# Antibody Fv designs against a cupin domain-containing protein

The target was a cupin domain-containing protein from Actinomycetes: MHIVEDSDTFTADSLADYRERLRTPGLSLGTYSIPAGAVDPQQPHTEDEVYICLRGRATLRGADADLPILPGTVAFVAAGEEHRFVDVEEDLVVVVAFGPAEYTNAGLAEGARS

The starting Fv, numbered sequentially along each chain, was: VH: EVQLVESGGGLIQPGGSLRLSCVVSGFTYSRNHDSWIRQAPGKGLEWVSVILNEDITLYADSVKGRFTISRDSSQNTLYLQMNSLRAEDTAVYYCARTTQFGYAWGQGTLVTVSS VL: DIQMTQSPSPLSASVGDRVTITCQASQDSIFSLNWYQQKPGKAPKLLIHDASSLQAGVPSRFSGSGSGTDFTFTISSLQPEDIATYYCQQSLGGILTFGGGTKVEIK

A model of the two together, with the target as the first chain:
């Protein structure tokens, strides 16, 4: 067992920044930093994910709901579910965990055959 | 703002090999999804390959085992190694990179596979 | 397999006409959809991201709507410079899937 170092560090400059900190076959984890007022450009992921807000204030917008995001909020997003952070009012630091590791299922979402 | 420039296209015989390059300039994100897309003359757009954040690579069935996508450690140059080329690989090849509002595209490089 | 079906193809209209192009996915779930314009000899140009969000500098006569499997692209008043082929596109897991394209011509 070990400590996952720097998991609470704000790493963004002017744009949203994601830093992967841990990767195993069953799980990957990283830190997502979004400056206040910045756009979250993320696309749907092929794995289930959990967001743990450490700092900041924002809204997590999905297709059918808006969820308030504050320090201590834990939000679940299912594989393939559309979502983005919007209205980032304070610099956001969120731990993101994927189960299984991010992109494990990406080959299963293969596009149209040529 | 973000610019992509492909090179390396040309005329090649069936069974031959080419390597395409794509030079990316302008700042986007520290971790990008970079893709190759092709368009045969008079036809639609066809996805070919992608390299993801952790250098995970995916390929269209039509090119698996023949094409290899890669990029340098700075993520400023994207490559497509094309081996065992066939006539049906004739197309304009575009590179594309994710941006905060979708994708930025290059201007394309023509690959012609003909005897 | 994900397949995207665009209609009509081709399309002929007069300057000033309202033009509507539809895009339908073969699977129930499309989380974001983009629309591109491609003029002959040029790379595709992104007009609309996430079904309805207009790119900066794109004229307001272009719009997009839809959700689920059914999406619509509209030119409210066709202009001569809008002669092009239009493509819908989605991405999932990093894979890009394109519609077959709609060539818009002036009659």

All structures and outcomes here are unverified predictions from a structural model, not measurements.

## The VH loops

Design 1 made the substitution VH Leu52Pro in CDR-H2, where the leucine lay against target Tyr103. Computed binding went up, making this the current lead. Proline kept that contact, while VH Ile56 reached target Arg23 and VL Ser29 hydrogen-bonded to target Glu82. VH Asp55 replaced VH Glu54 beside the like-charged target Glu20. Proline restricts the backbone and may have held the loop in a useful shape.

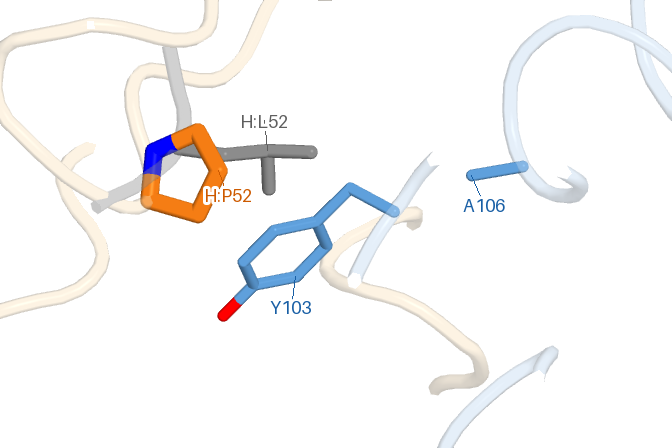
VH Leu52Pro near target Tyr103 and Ala106, with the old side chain gray, the new one orange and target residues blue. Each close-up shows one of several predicted models, with close polar atoms joined by dashes; only those that persist from model to model count as bonds in the text.

Design 2 combined VH Glu54Gln, at a position by then lacking steady contact, with VH Phe101Tyr, where the ring touched target Val39. The calculation favored the pair, and both were carried forward. Neither new residue made a lasting contact, but VH Asp55 left the vicinity of target Glu20. Reduced repulsion between acids may have helped, though neither substitution was tested alone.

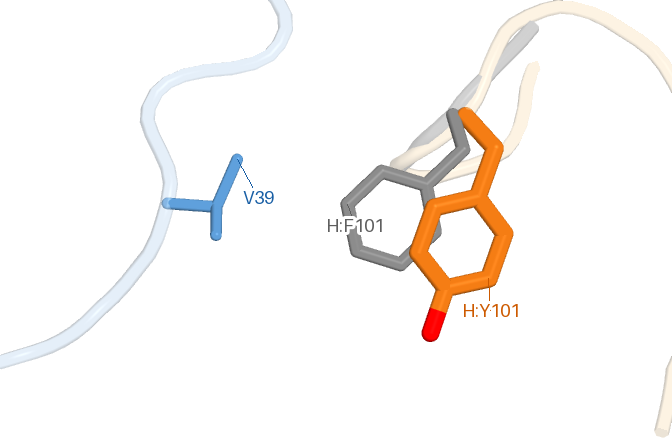
VH Phe101Tyr beside target Val39.

In design 3, VH Tyr103Leu replaced a tyrosine that hydrogen-bonded to target Gln43. It underperformed the current lead in silico. Leucine found no steady partner, VL Ser91 bonded to Gln43 instead, and VH His33 stopped resting on target Tyr103. The smaller, nonpolar side chain probably supported this region less well.

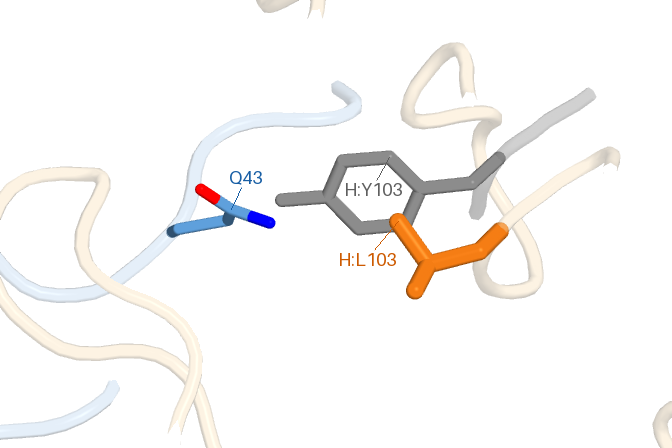
VH Tyr103Leu near target Gln43.

Design 4 paired VH His33Asp with VH Tyr103Met. The histidine had touched and hydrogen-bonded to target Tyr103, and the tyrosine had bonded to target Gln43. Predicted binding was reduced. Neither replacement engaged the target steadily, and the pose shifted: VL Ile30 lost target Ala63 and its backbone bond to Glu82, while VH Arg31 approached the like-charged target Arg19. The cost may have been spread across the interface.

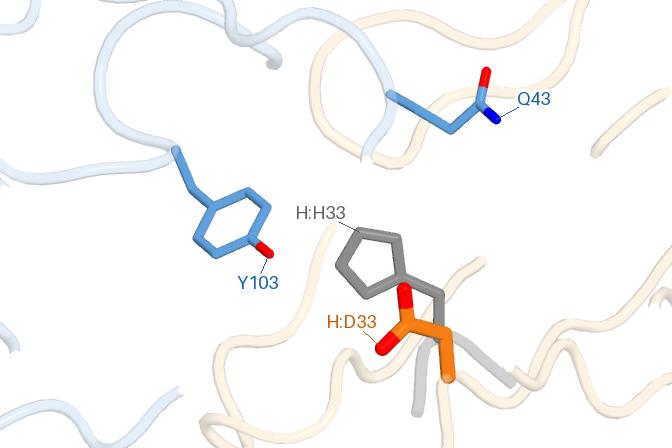
VH His33Asp with target Gln43 and Tyr103.

## The VL loops and their VH neighbors

Design 5 introduced VL Asp50Leu and VL Ser91Arg. The aspartate formed a salt bridge with target Arg84, and the serine grazed target Gln43 and Pro44. Computed binding fell sharply, and the model could not place the Fv reliably. Losing the charge pair or crowding Gln43 with a long side chain could each have been responsible.

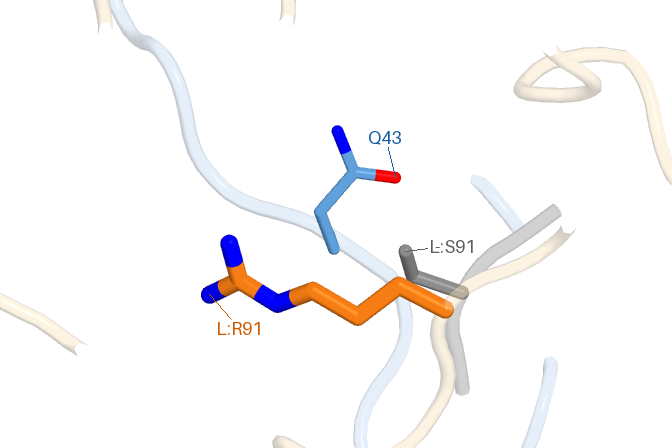
VL Ser91Arg near target Gln43.

Design 6 tested VH Tyr59His, at a position that brushed target Glu110, with VL Phe31Tyr. The phenylalanine nestled against target Arg61, Glu82, His83 and Arg84, with backbone hydrogen bonds to Glu82 and Arg84. The calculation strongly disfavored this design. The histidine made no steady contact, the new tyrosine only skimmed Glu82, and VL Ile30 lost target Ala63 and its backbone bond to Glu82. The added hydroxyl may not have fitted, dislodging CDR-L1.

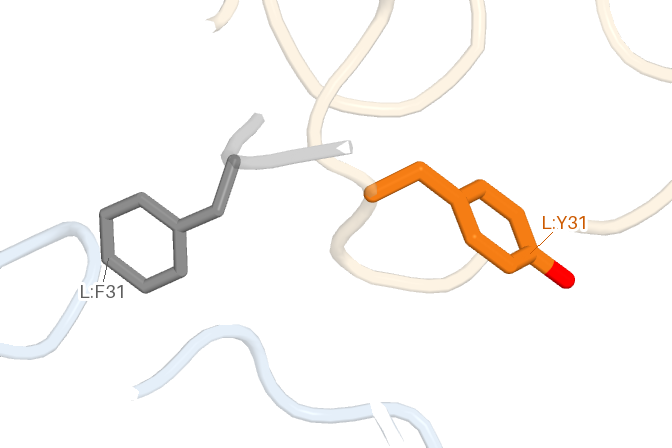
VL Phe31Tyr, with the old binder laid onto the new pose and no target residue close enough to draw.

Design 7 carried VL Asp28Thr and VL Ser91Phe, where the old residues lightly touched target Glu82 and target Gln43 and Pro44, respectively. Predicted binding was greatly reduced. Threonine remained peripheral, but phenylalanine pressed against Gln43, which lost its hydrogen bond to VH Tyr103. VH His33 also stopped resting on target Tyr103. As with arginine, bulk at VL position 91 was a plausible cause.

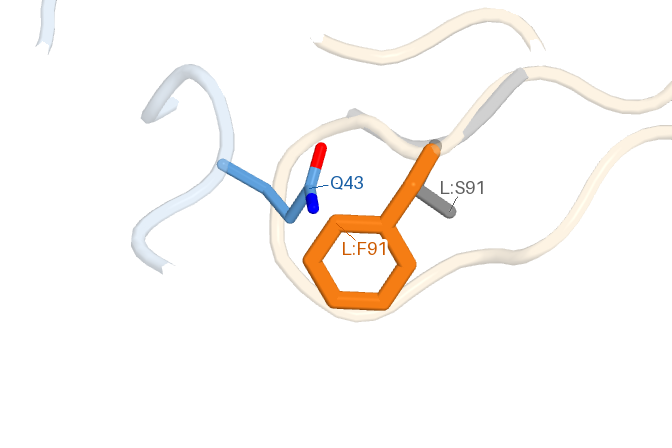
VL Ser91Phe beside target Gln43.

In design 8, VL Leu92Phe and VL Gly93Asp altered CDR-L3. The leucine lay on target Pro44 and Thr46, and the glycine bonded to Pro44 backbone to backbone. Computed binding went down. Phenylalanine kept only Thr46. Aspartate retained the backbone bond and added hydrogen bonds to target His45 and Thr46, but sat near target Glu47 and Glu102. Repulsion and lost packing may have outweighed the new bonds.

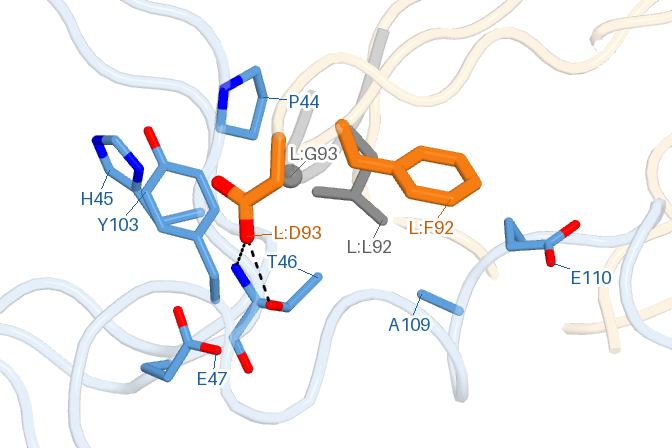
VL Gly93Asp and Leu92Phe with target residues including Pro44, His45, Thr46 and Glu47.

Design 9 joined VH Arg31Pro, where arginine leaned on target Tyr18, with VL Asp50Phe, at the salt bridge to target Arg84. The pair was predicted to diminish binding. Both replacements still touched the same partners, but the pose moved and VL Ile30 lost target Ala63. A ring against Arg84 was probably a poor substitute for an opposite charge, although proline may have contributed.

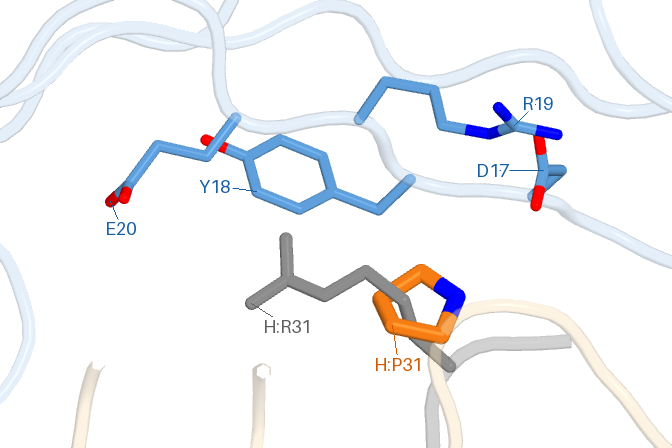
VH Arg31Pro near target Asp17, Tyr18, Arg19 and Glu20.

## CDR-H3 and the surrounding loops

Design 10 made VH Tyr103Met alone, replacing the hydrogen-bond partner of target Gln43. It underperformed badly in silico and gave no dependable pose. As with leucine, losing the polar aromatic side chain seemed costly. The contacts did not explain why methionine had fared less poorly alongside VH His33Asp.

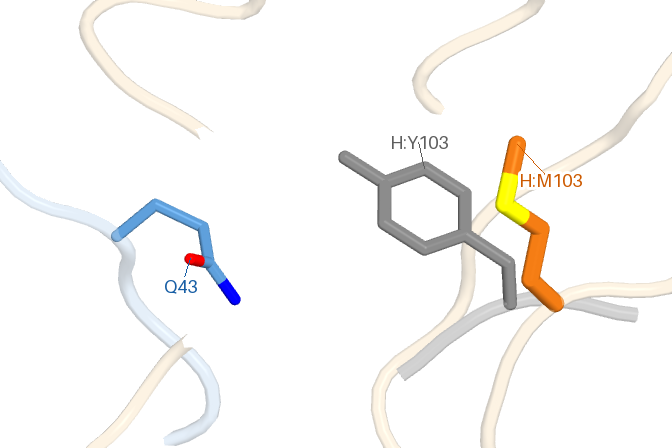
VH Tyr103Met near target Gln43.

Design 11 combined VL Ile30Leu with VL Asp50Ser. The isoleucine touched target Ala63 and Glu82 and made a backbone bond to Glu82, while the aspartate paired with target Arg84. Computed binding dropped steeply, and the Fv's placement became uncertain. Every replacement of Asp50 had lost ground, suggesting that its charge mattered, but each came with another substitution.

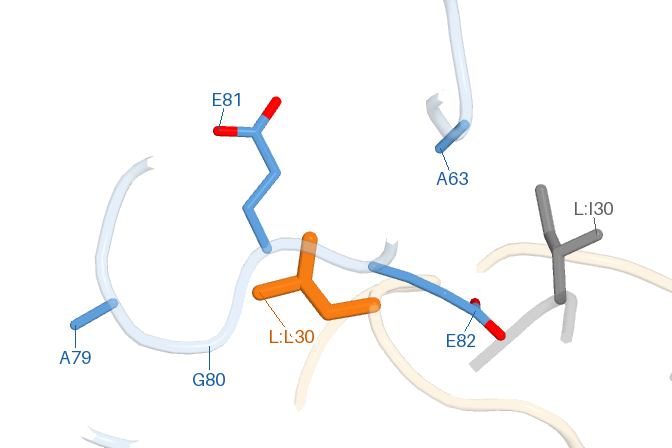
VL Ile30Leu laid onto the earlier design's pose, near target Ala63, Gly80 and Glu82.

Design 12 brought together VH His33Glu and VH Thr98Lys. The histidine touched and hydrogen-bonded to target Tyr103, and the threonine just reached target Gln43. Predicted binding was improved, and this became the current lead. In a shifted pose, glutamate had no steady contact, whereas lysine lay along target Pro41 and Gln43 and hydrogen-bonded to the Pro41 backbone. Its reach may have compensated for lost contacts, including the bond from VH Tyr103 to Gln43. That bond alone therefore seemed insufficient to explain the tyrosine's value.

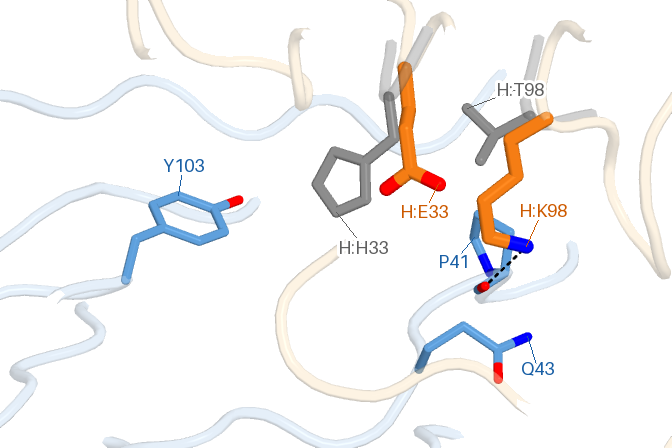
VH Thr98Lys and His33Glu with target Pro41, Gln43 and Tyr103.

Design 13 added VH Thr99Val, at a position grazing target Pro41, and VL Ser91Ala, where serine now rested on target Gln43. It outperformed the current lead in silico and replaced it. Both residues kept their contacts, and VH Ser30 gained a hydrogen bond to target Asp17, though some contacts elsewhere disappeared. Small nonpolar groups may have suited these sites, but the contacts offered no clear explanation.

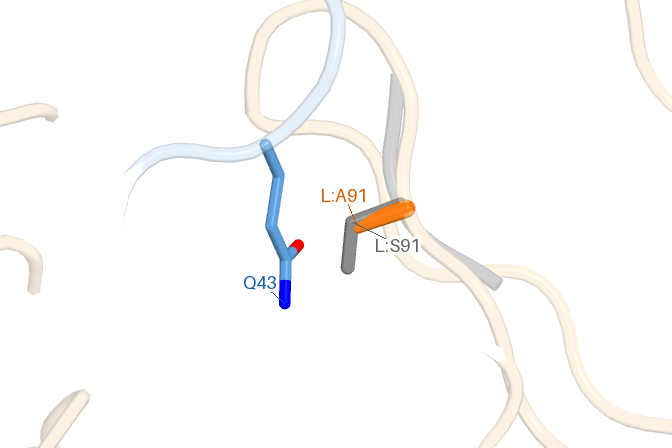
VL Ser91Ala beside target Gln43.

## CDR-H2 and the patch around target Ala106

Design 14 made VH Ile56Gly and VH Leu58Ala. The isoleucine lay against target Arg23 and Tyr103, and the leucine against target Ala106. Computed binding went far down, with no trustworthy pose. Trimming both side chains probably removed needed hydrophobic contact.

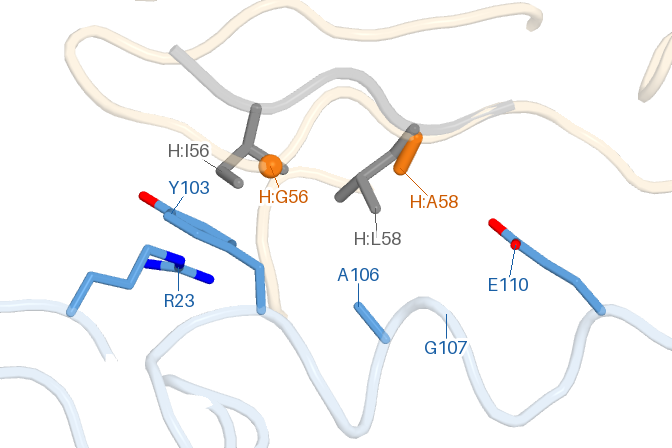
VH Ile56Gly and Leu58Ala laid onto the earlier design's pose, near target Arg23, Tyr103 and Ala106.

Design 15 introduced VH Leu58Glu and VL Ile95Gln, replacing residues that both touched target Ala106. The calculation heavily disfavored them and settled on no reliable pose. Polar groups likely suited this nonpolar patch poorly, and the new acid may have been repelled by target Glu110.

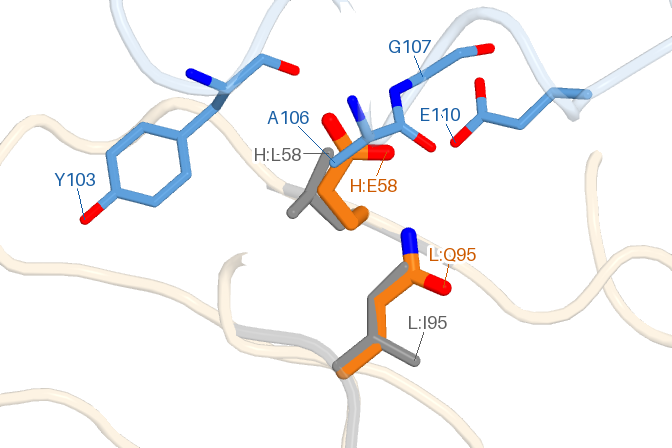
VH Leu58Glu and VL Ile95Gln laid onto the earlier design's pose, near target Tyr103, Ala106 and Glu110.

## What the target wanted

Design 13 was the best overall, with a confidently modelled interface and predicted binding far above the start. It carried VH His33Glu, Leu52Pro, Glu54Gln, Thr98Lys, Thr99Val and Phe101Tyr, plus VL Ser91Ala.

Its sequence was: VH: EVQLVESGGGLIQPGGSLRLSCVVSGFTYSRNEDSWIRQAPGKGLEWVSVIPNQDITLYADSVKGRFTISRDSSQNTLYLQMNSLRAEDTAVYYCARKVQYGYAWGQGTLVTVSS VL: DIQMTQSPSPLSASVGDRVTITCQASQDSIFSLNWYQQKPGKAPKLLIHDASSLQAGVPSRFSGSGSGTDFTFTISSLQPEDIATYYCQQALGGILTFGGGTKVEIK

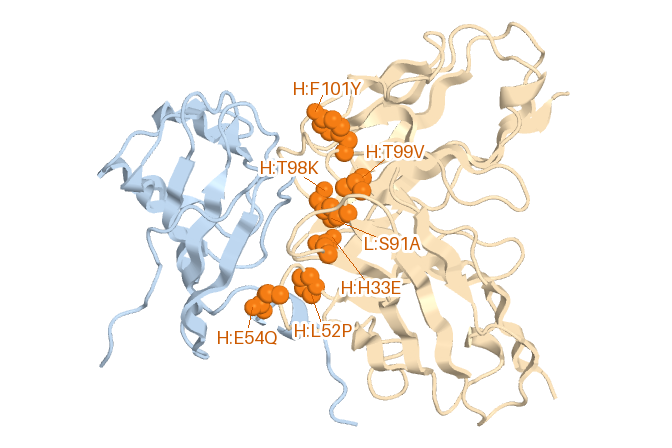
The final complex, with the target pale blue, the binder pale orange and side chains that differ from the start as orange spheres.

The predictions favored nonpolar side chains around target Tyr103 and Ala106, supplied by VH Pro52, Ile56 and Leu58 and VL Ile95. Near target Pro41 and Gln43, they favored a long hydrogen-bond donor at VH 98, a small residue at VL 91 and a retained VH Tyr103. VL Leu92 and Gly93 fitted against target Pro44, VL Ile30 and Phe31 held the strand around target Glu82, and VL Asp50 supplied the acid for target Arg84.

The calculation disfavored designs with bulk at VL 91, tyrosine at VL 31, an uncharged VL 50, shortened or polar residues around target Ala106, or an added acid near target Glu47 and Glu102. Only the preferences for VH Pro52 and VH Tyr103 rested on single substitutions, and the rest were inferred from pairs.